# Designing a minibinder against Archease

The target was Archease.

Target sequence: MGGRSAPPAAQNAINASCMMFAIGPRRKSTGNEIQMSERYETLEHTADIMIRAFGSTLEECMENAAYGMFDQMADLSSVEPVREYSLEVEGDDPAQLMVDLLSELLYLHDTEFVLLSEFKVKYDREVLNLTARGEPVDKNRHEMRAAIKAVSYHALEVSPDKGYATVLFDA

Starting binder: GAREARLRFLARQMEYGVLSPEQVELTLEMVEALNRGAREAFDEAYRRAEERGYDARHIVTVARVIRRAARR

Every structure and change in binding described here was predicted by computation, and none was measured.

## The surface around target Tyr107

With p.Ile66Val, the starting design was predicted to remain the better binder. Binder Ile66, in helix 4, only grazed target Tyr107, and valine made no lasting contact. The shorter side chain probably could not reach the ring.

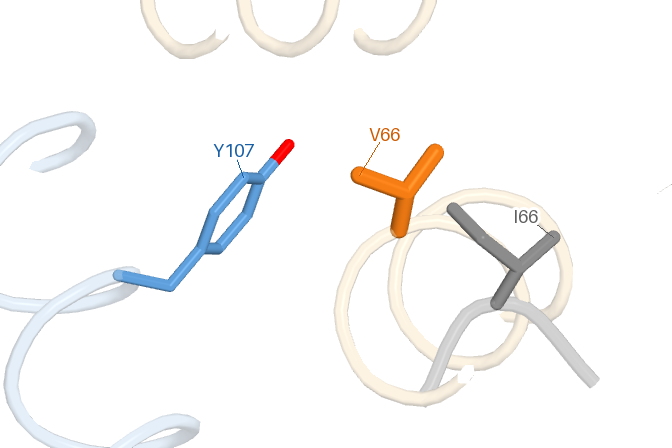
Binder p.Ile66Val beside target Tyr107, with the old side chain in gray, the new one in orange and the target in blue. Throughout, dashed lines are the polar contacts of just the one model drawn; the text goes by what most predictions agree on, which may be fewer bonds.

The next substitution was p.Ile66Leu, and the result was a tighter predicted binder, which became the working design. Binder Leu66 rested against target Tyr107, where isoleucine had only brushed it. The two side chains are the same size but branch at different carbons, so shape probably made the difference.

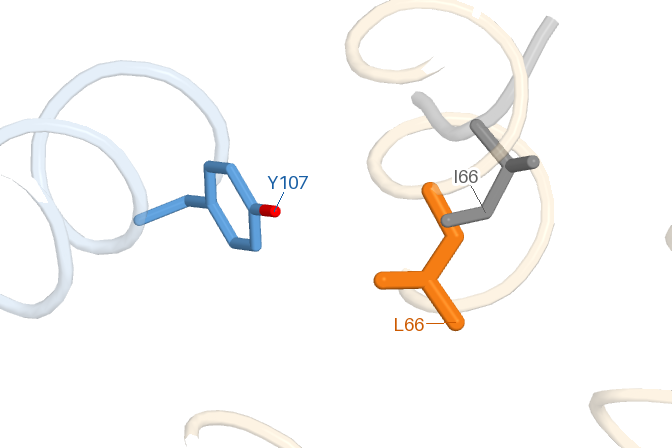
Binder p.Ile66Leu beside target Tyr107.

When the binder took on p.Gly1Ser and p.Arg67Trp, predicted binding improved, and both were carried forward. Neither binder position, 1 at the N-terminus or 67 in helix 4, touched the target consistently before or after. The contacts did not explain the gain, and neither substitution could be credited alone.

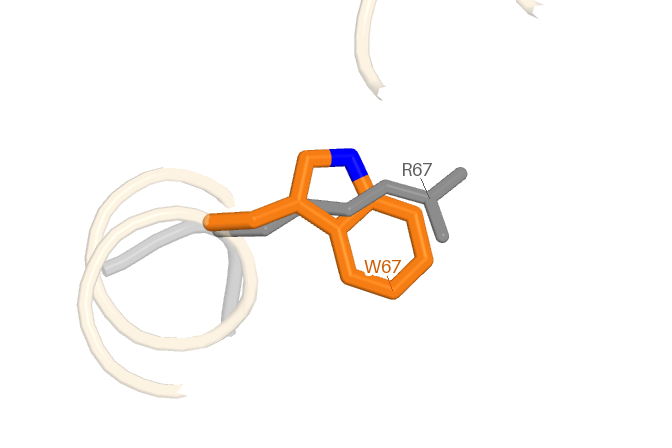
Binder p.Arg67Trp, with no target residue near enough to draw.

Against p.Arg6Phe with p.Val65Lys, the working design was predicted to be the better binder by far. Binder Arg6, in helix 1, had grazed target Tyr107, while binder Val65, in helix 4, had nestled against target Ser103, Glu104 and Tyr107. The variant could not be placed reliably on the target. A long, charged lysine may have fitted poorly in valine's space, although the phenylalanine could also have contributed.

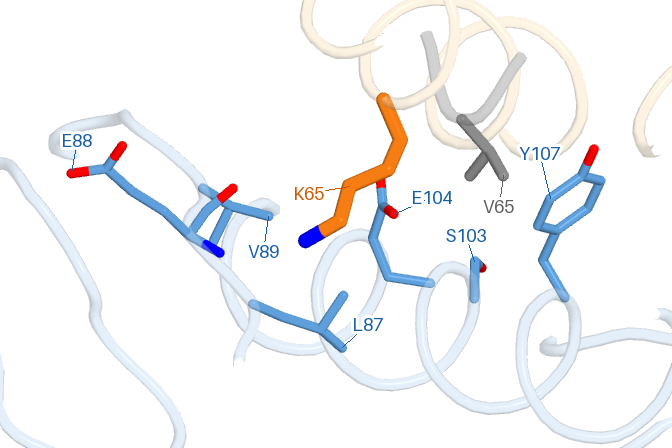
Binder p.Val65Lys, overlaid on the earlier pose, with target Val89, Ser103, Glu104 and Tyr107.

## The acidic patch and its neighbours

The pair evaluated next was p.Arg6His with p.Arg64Ala, and it gave a looser predicted binder. Binder His6 gained a hydrogen bond to target Tyr107. In helix 4, however, binder Arg64 had formed a salt bridge with target Asp100, whereas alanine only skimmed target Glu104, and the binder shifted. Losing the charge pair may have outweighed the new bond.

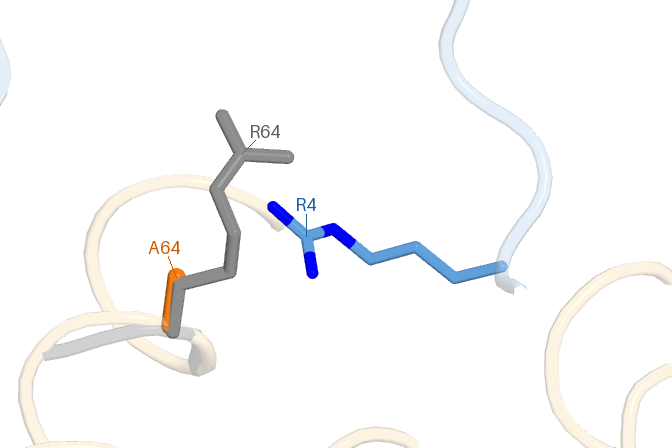
Binder p.Arg64Ala with target Arg4, the old binder overlaid on the new pose.

Introducing p.Arg68Tyr brought a predicted loss of binding. Binder Arg68, in helix 4, had lain against target Val89 and Glu104 and formed salt bridges with Glu90, Asp100 and Glu104. Tyrosine kept the packing and hydrogen-bonded to the backbone of target Glu90, and in the altered pose binder Thr61 met target Val99. These gains apparently could not replace a positive charge among acidic side chains.

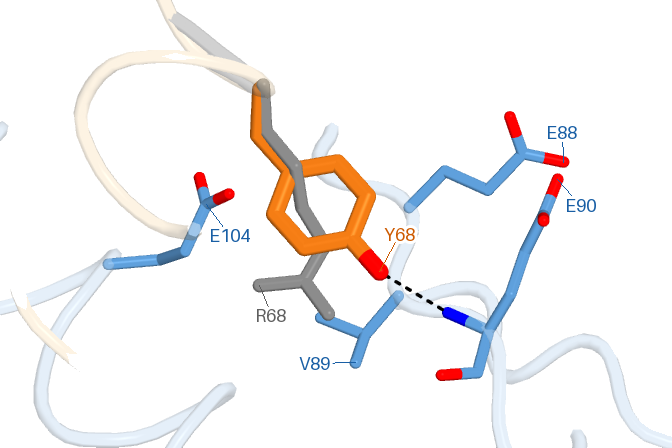
Binder p.Arg68Tyr with target Glu88, Val89, Glu90 and Glu104, the old binder overlaid on the new pose.

With p.Phe9Leu and p.Thr61Asn, the variant fell far behind the working design in predicted binding. Binder Phe9, in helix 1, had leaned on target Tyr107 and Asp110, and binder Thr61, in helix 4, had hydrogen-bonded to target Tyr153. No trustworthy arrangement of the new complex emerged. Removing the aromatic ring, replacing the hydroxyl with an amide, or both could have been responsible.

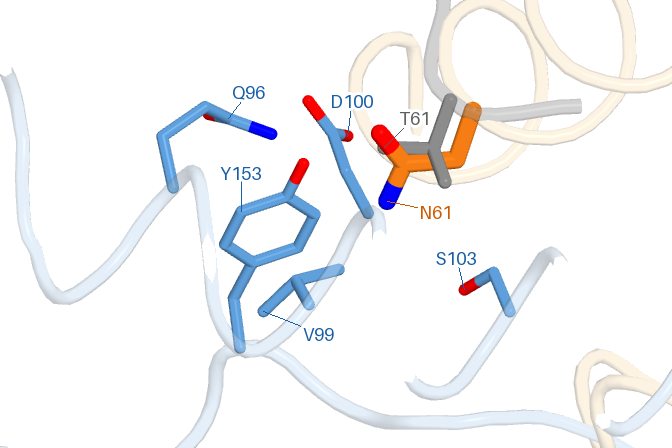
Binder p.Thr61Asn, overlaid on the earlier pose, with target Gln96, Val99, Asp100, Ser103 and Tyr153.

## Target Tyr107, Asp110 and Thr111

Next came p.Ala5Val with p.Arg6Tyr, and this variant was predicted to bind about as tightly as the working design. In helix 1, binder Val5 sat against target Thr111 as alanine had, and binder Tyr6 made fuller contact with target Tyr107 than arginine had. The pose moved, and the added packing brought no evident net benefit, so neither substitution was kept.

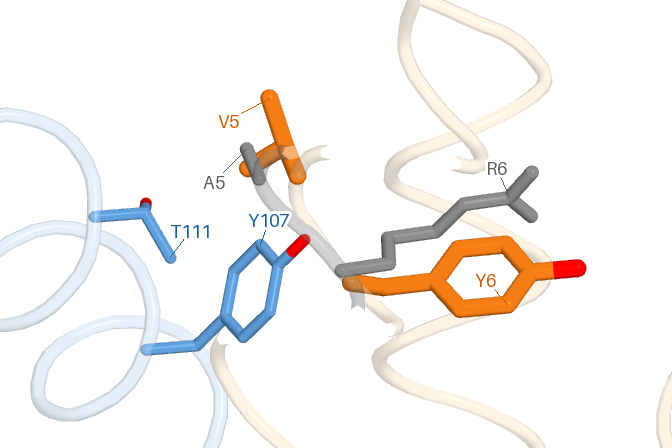
Binder p.Ala5Val and p.Arg6Tyr with target Tyr107 and Thr111.

Giving the binder p.Arg6Met left predicted binding essentially unchanged. Methionine, like arginine, made only glancing contact with target Tyr107, which suggested that the charge at binder position 6 mattered little. Arginine stayed.

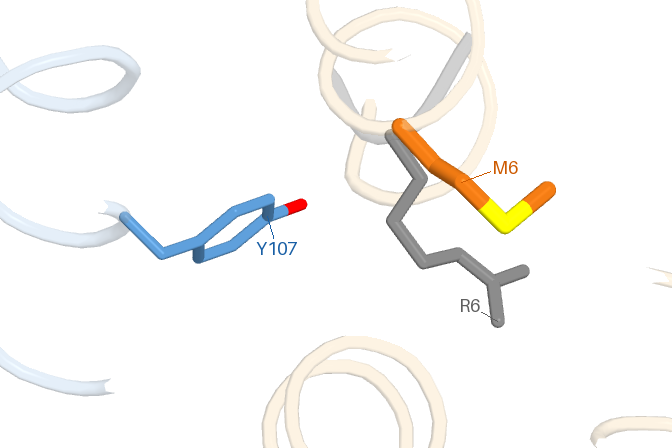
Binder p.Arg6Met beside target Tyr107.

When p.Arg6Leu was tried, the working design remained the better predicted binder. Leucine also just brushed target Tyr107, but the binder moved and its Arg12 no longer rested against target Asp110. A branched aliphatic side chain may have been harder to accommodate than flexible methionine, though its own contact did not explain the loss.

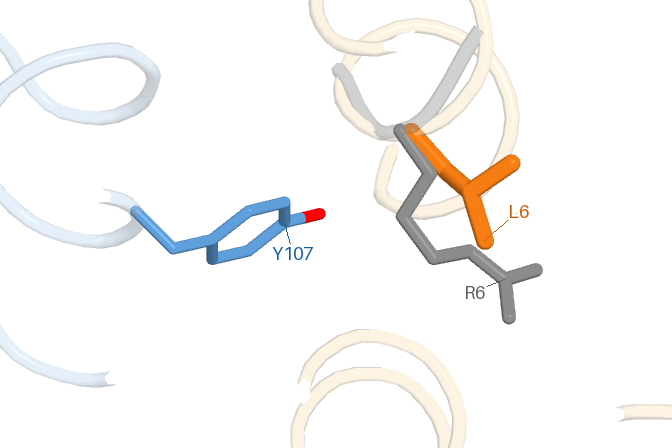
Binder p.Arg6Leu with target Tyr107, the old binder overlaid on the new pose.

The reversion p.Leu66Ile was evaluated next, and it gave a looser binder in the model. Contact with target Tyr107 became marginal again, and binder Arg12 lost its hydrogen bond to the backbone of target Asp110. This supported the inference that leucine's shape suited the ring better.

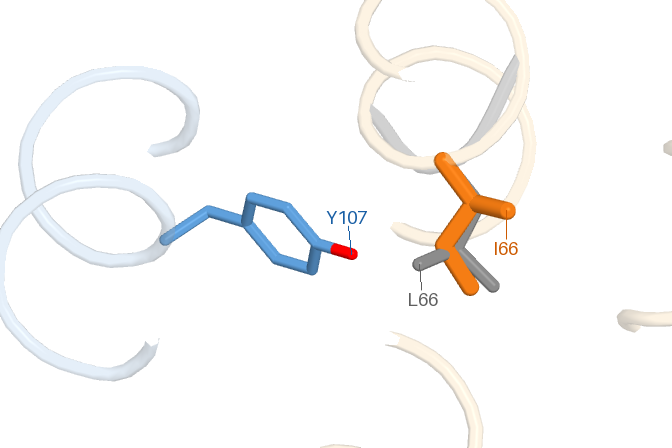
Binder p.Leu66Ile with target Tyr107, the old binder overlaid on the new pose.

Taking on p.Arg12Tyr and p.Arg68Asn caused a large predicted loss of binding. Binder Arg12, in helix 1, had held target Asp110 through packing, a salt bridge and a backbone hydrogen bond, whereas tyrosine scarcely reached it. Binder Asn68 offered only a hydrogen bond to target Glu104 in place of arginine's packing and salt bridges, and the pose changed. Removing positive charges from an acidic surface was a plausible cause, but the share of each substitution was unknown.

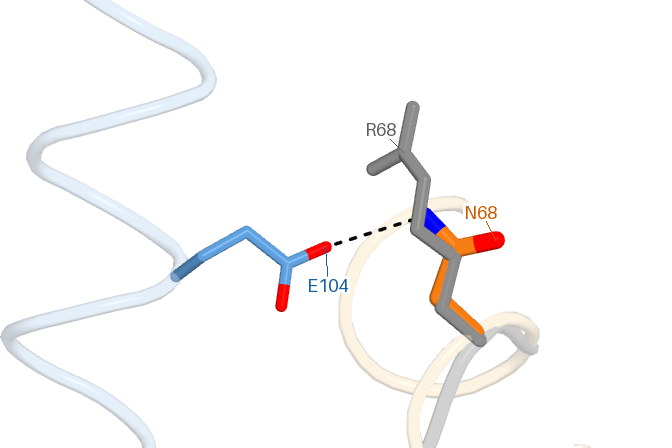
Binder p.Arg68Asn with target Glu104, the old binder overlaid on the new pose.

## Target Lys149 to Tyr153 and the adjoining helix

With p.Tyr16Leu, the working design was roughly matched in predicted binding and was retained. Leucine, in binder helix 1, lay against target Lys149 as tyrosine had, so this contact seemed not to need a ring. The binder also shifted, and its Arg12 lost its hold on target Asp110, suggesting that those contacts were dispensable in this pose.

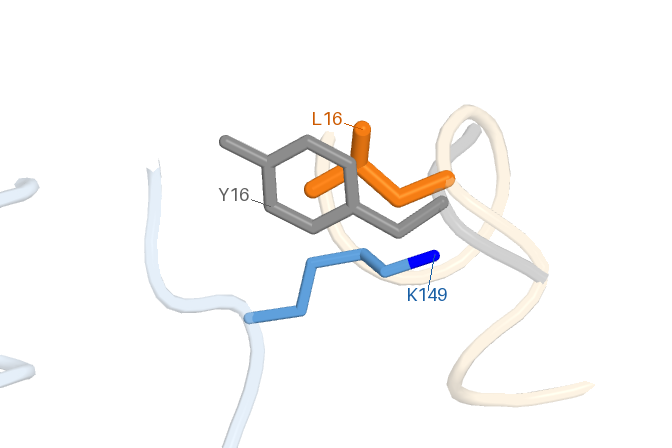
Binder p.Tyr16Leu with target Lys149, the old binder overlaid on the new pose.

The following variant combined p.Arg57Phe and p.Val65Leu in helix 4, and it was computed to bind about as tightly as the working design. Binder Phe57 preserved arginine's packing against target Tyr153. Binder Leu65 still met target Glu104 and Tyr107 but not Ser103, and binder Leu66 lost its packing against Tyr107. The pair was not kept, and its effects could have been individually small or mutually offsetting.

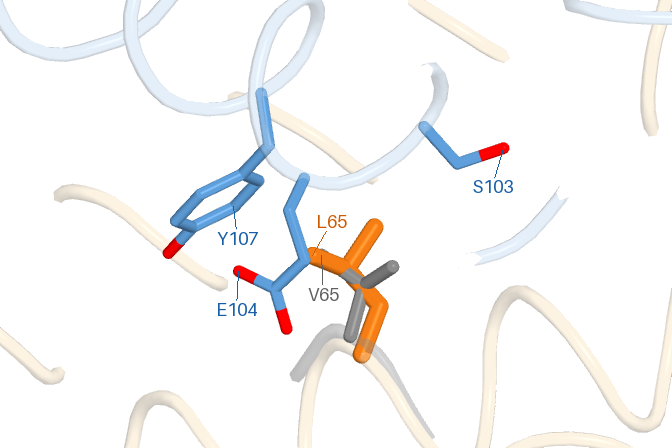
Binder p.Val65Leu with target Ser103, Glu104 and Tyr107.

When the binder acquired p.Val60Ala, the result was a large predicted improvement, and this became the working design. Neither valine nor alanine at this helix 4 position made persistent contact with the target. Elsewhere, binder Thr61 gained packing against target Val99 and a hydrogen bond to target Asp100, and binder loop residue Val18 settled against target Ala150. Binder Arg12 lost its packing against target Asp110. The effect was probably indirect, with the smaller side chain letting its neighbours seat more closely.

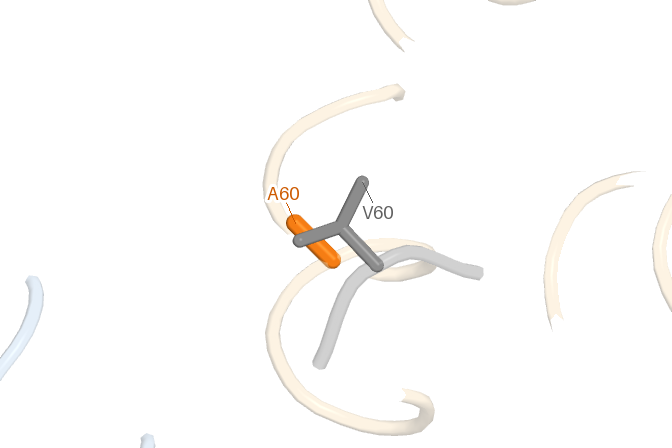
Binder p.Val60Ala, with no target residue near enough to draw.

Against p.Arg57Thr, the new working design was expected to be the better binder. Threonine still touched target Tyr153, but the newly gained contacts of binder Val18 and Thr61 disappeared. A long or bulky side chain at binder position 57, such as arginine or the earlier phenylalanine, may have supported the interface better than a short one.

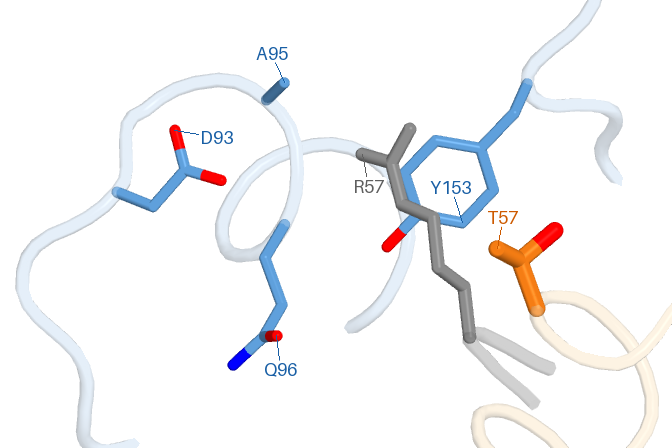
Binder p.Arg57Thr with target Asp93, Ala95, Gln96 and Tyr153.

## The surface around target Asp100

The substitutions p.Phe9Met and p.Arg68Leu were evaluated together, and they gave a far looser predicted binder. Binder Phe9 had covered target Tyr107 and Asp110, while binder Arg68 had touched target Val89 and paired with Asp100 and Glu104. The variant had no dependable modelled position on the target. Methionine lacks a flat ring and leucine cannot form salt bridges, so either could have contributed.

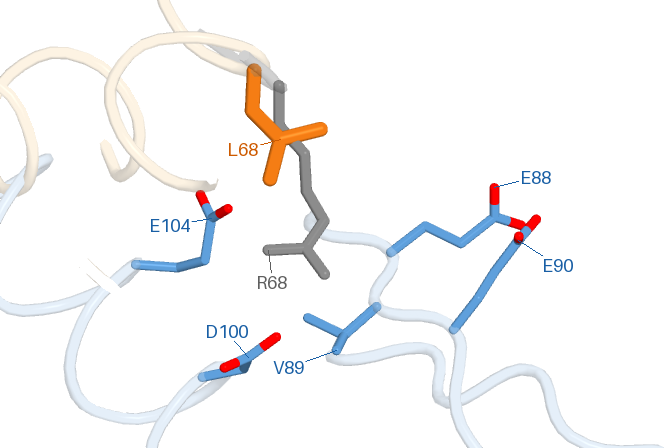
Binder p.Arg68Leu, overlaid on the earlier pose, with target Glu88, Val89, Glu90, Asp100 and Glu104.

Introducing p.Arg52Glu with p.Thr61Arg led to a large loss of predicted binding. Binder position 52, in helix 3, had no stable target contact in either form. Binder Thr61 had fitted against target Val99 and Asp100 and hydrogen-bonded to Asp100 and Tyr153. Arginine instead lay along target Val99 and Ser103 and bonded to the backbone of Val151, while binder Arg64 lost contact with target Gln96. Disrupting threonine's compact hydrogen bonding was a likely cause, although an effect of the charge reversal at position 52 could not be excluded.

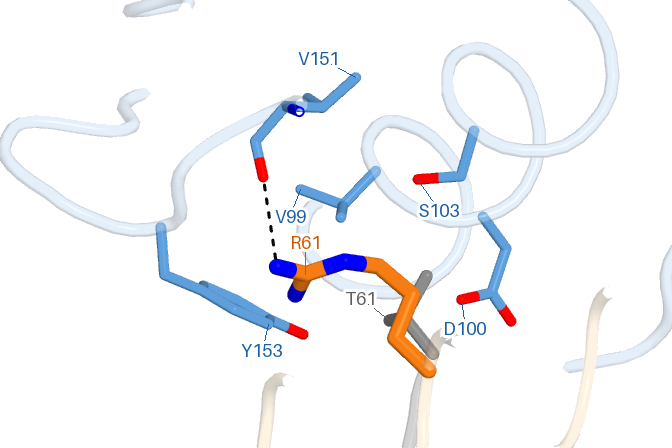
Binder p.Thr61Arg with target Val99, Asp100, Ser103, Val151 and Tyr153.

## The interface as a whole

The best design carried p.Gly1Ser, p.Val60Ala, p.Ile66Leu and p.Arg67Trp. It was predicted to bind far better than the starting design, and its interface was modelled with confidence.

Final binder: SAREARLRFLARQMEYGVLSPEQVELTLEMVEALNRGAREAFDEAYRRAEERGYDARHIATVARVLWRAARR

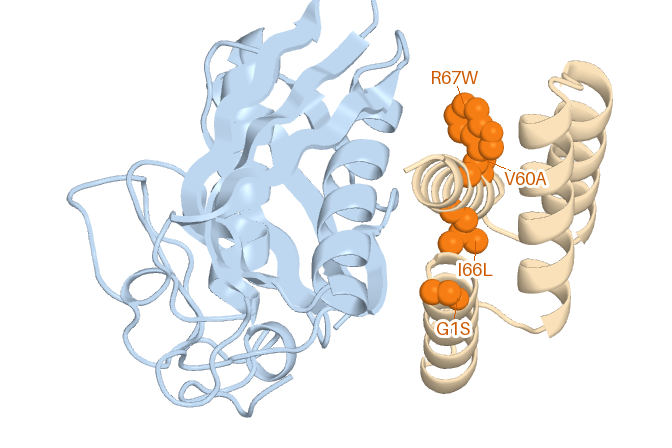
The final complex, with the target in pale blue, the binder in pale orange and the side chains that differ from the start as orange spheres.

The predictions favored a binder that surrounded target Tyr107 with nonpolar side chains: Phe9 from helix 1, and Val65, Leu66 and Ala69 from helix 4. At position 66, leucine did better than isoleucine, and isoleucine better than valine. Beside this cluster, binder Arg64, Arg68 and Arg72 supplied positive charge to target Asp100 and Glu104, with the most direct evidence for Arg68.

Near target Tyr153, the predictions favored a small hydroxyl-bearing residue at binder position 61, alanine over valine at 60, and arginine over threonine at 57. Binder Gln13, Tyr16 and Val18 engaged the target strand at Lys149 and Ala150, where leucine served about as well as Tyr16. Binder Ser1 and Trp67 helped as a pair for reasons the contacts did not reveal.

The single substitutions to avoid in the binder were leucine at 6, threonine at 57, isoleucine or valine at 66, and tyrosine at 68. On the less certain evidence of paired substitutions, the predictions also argued against removing the ring at 9, replacing Thr61, placing lysine at 65, or stripping the positive charge from 64 or 68.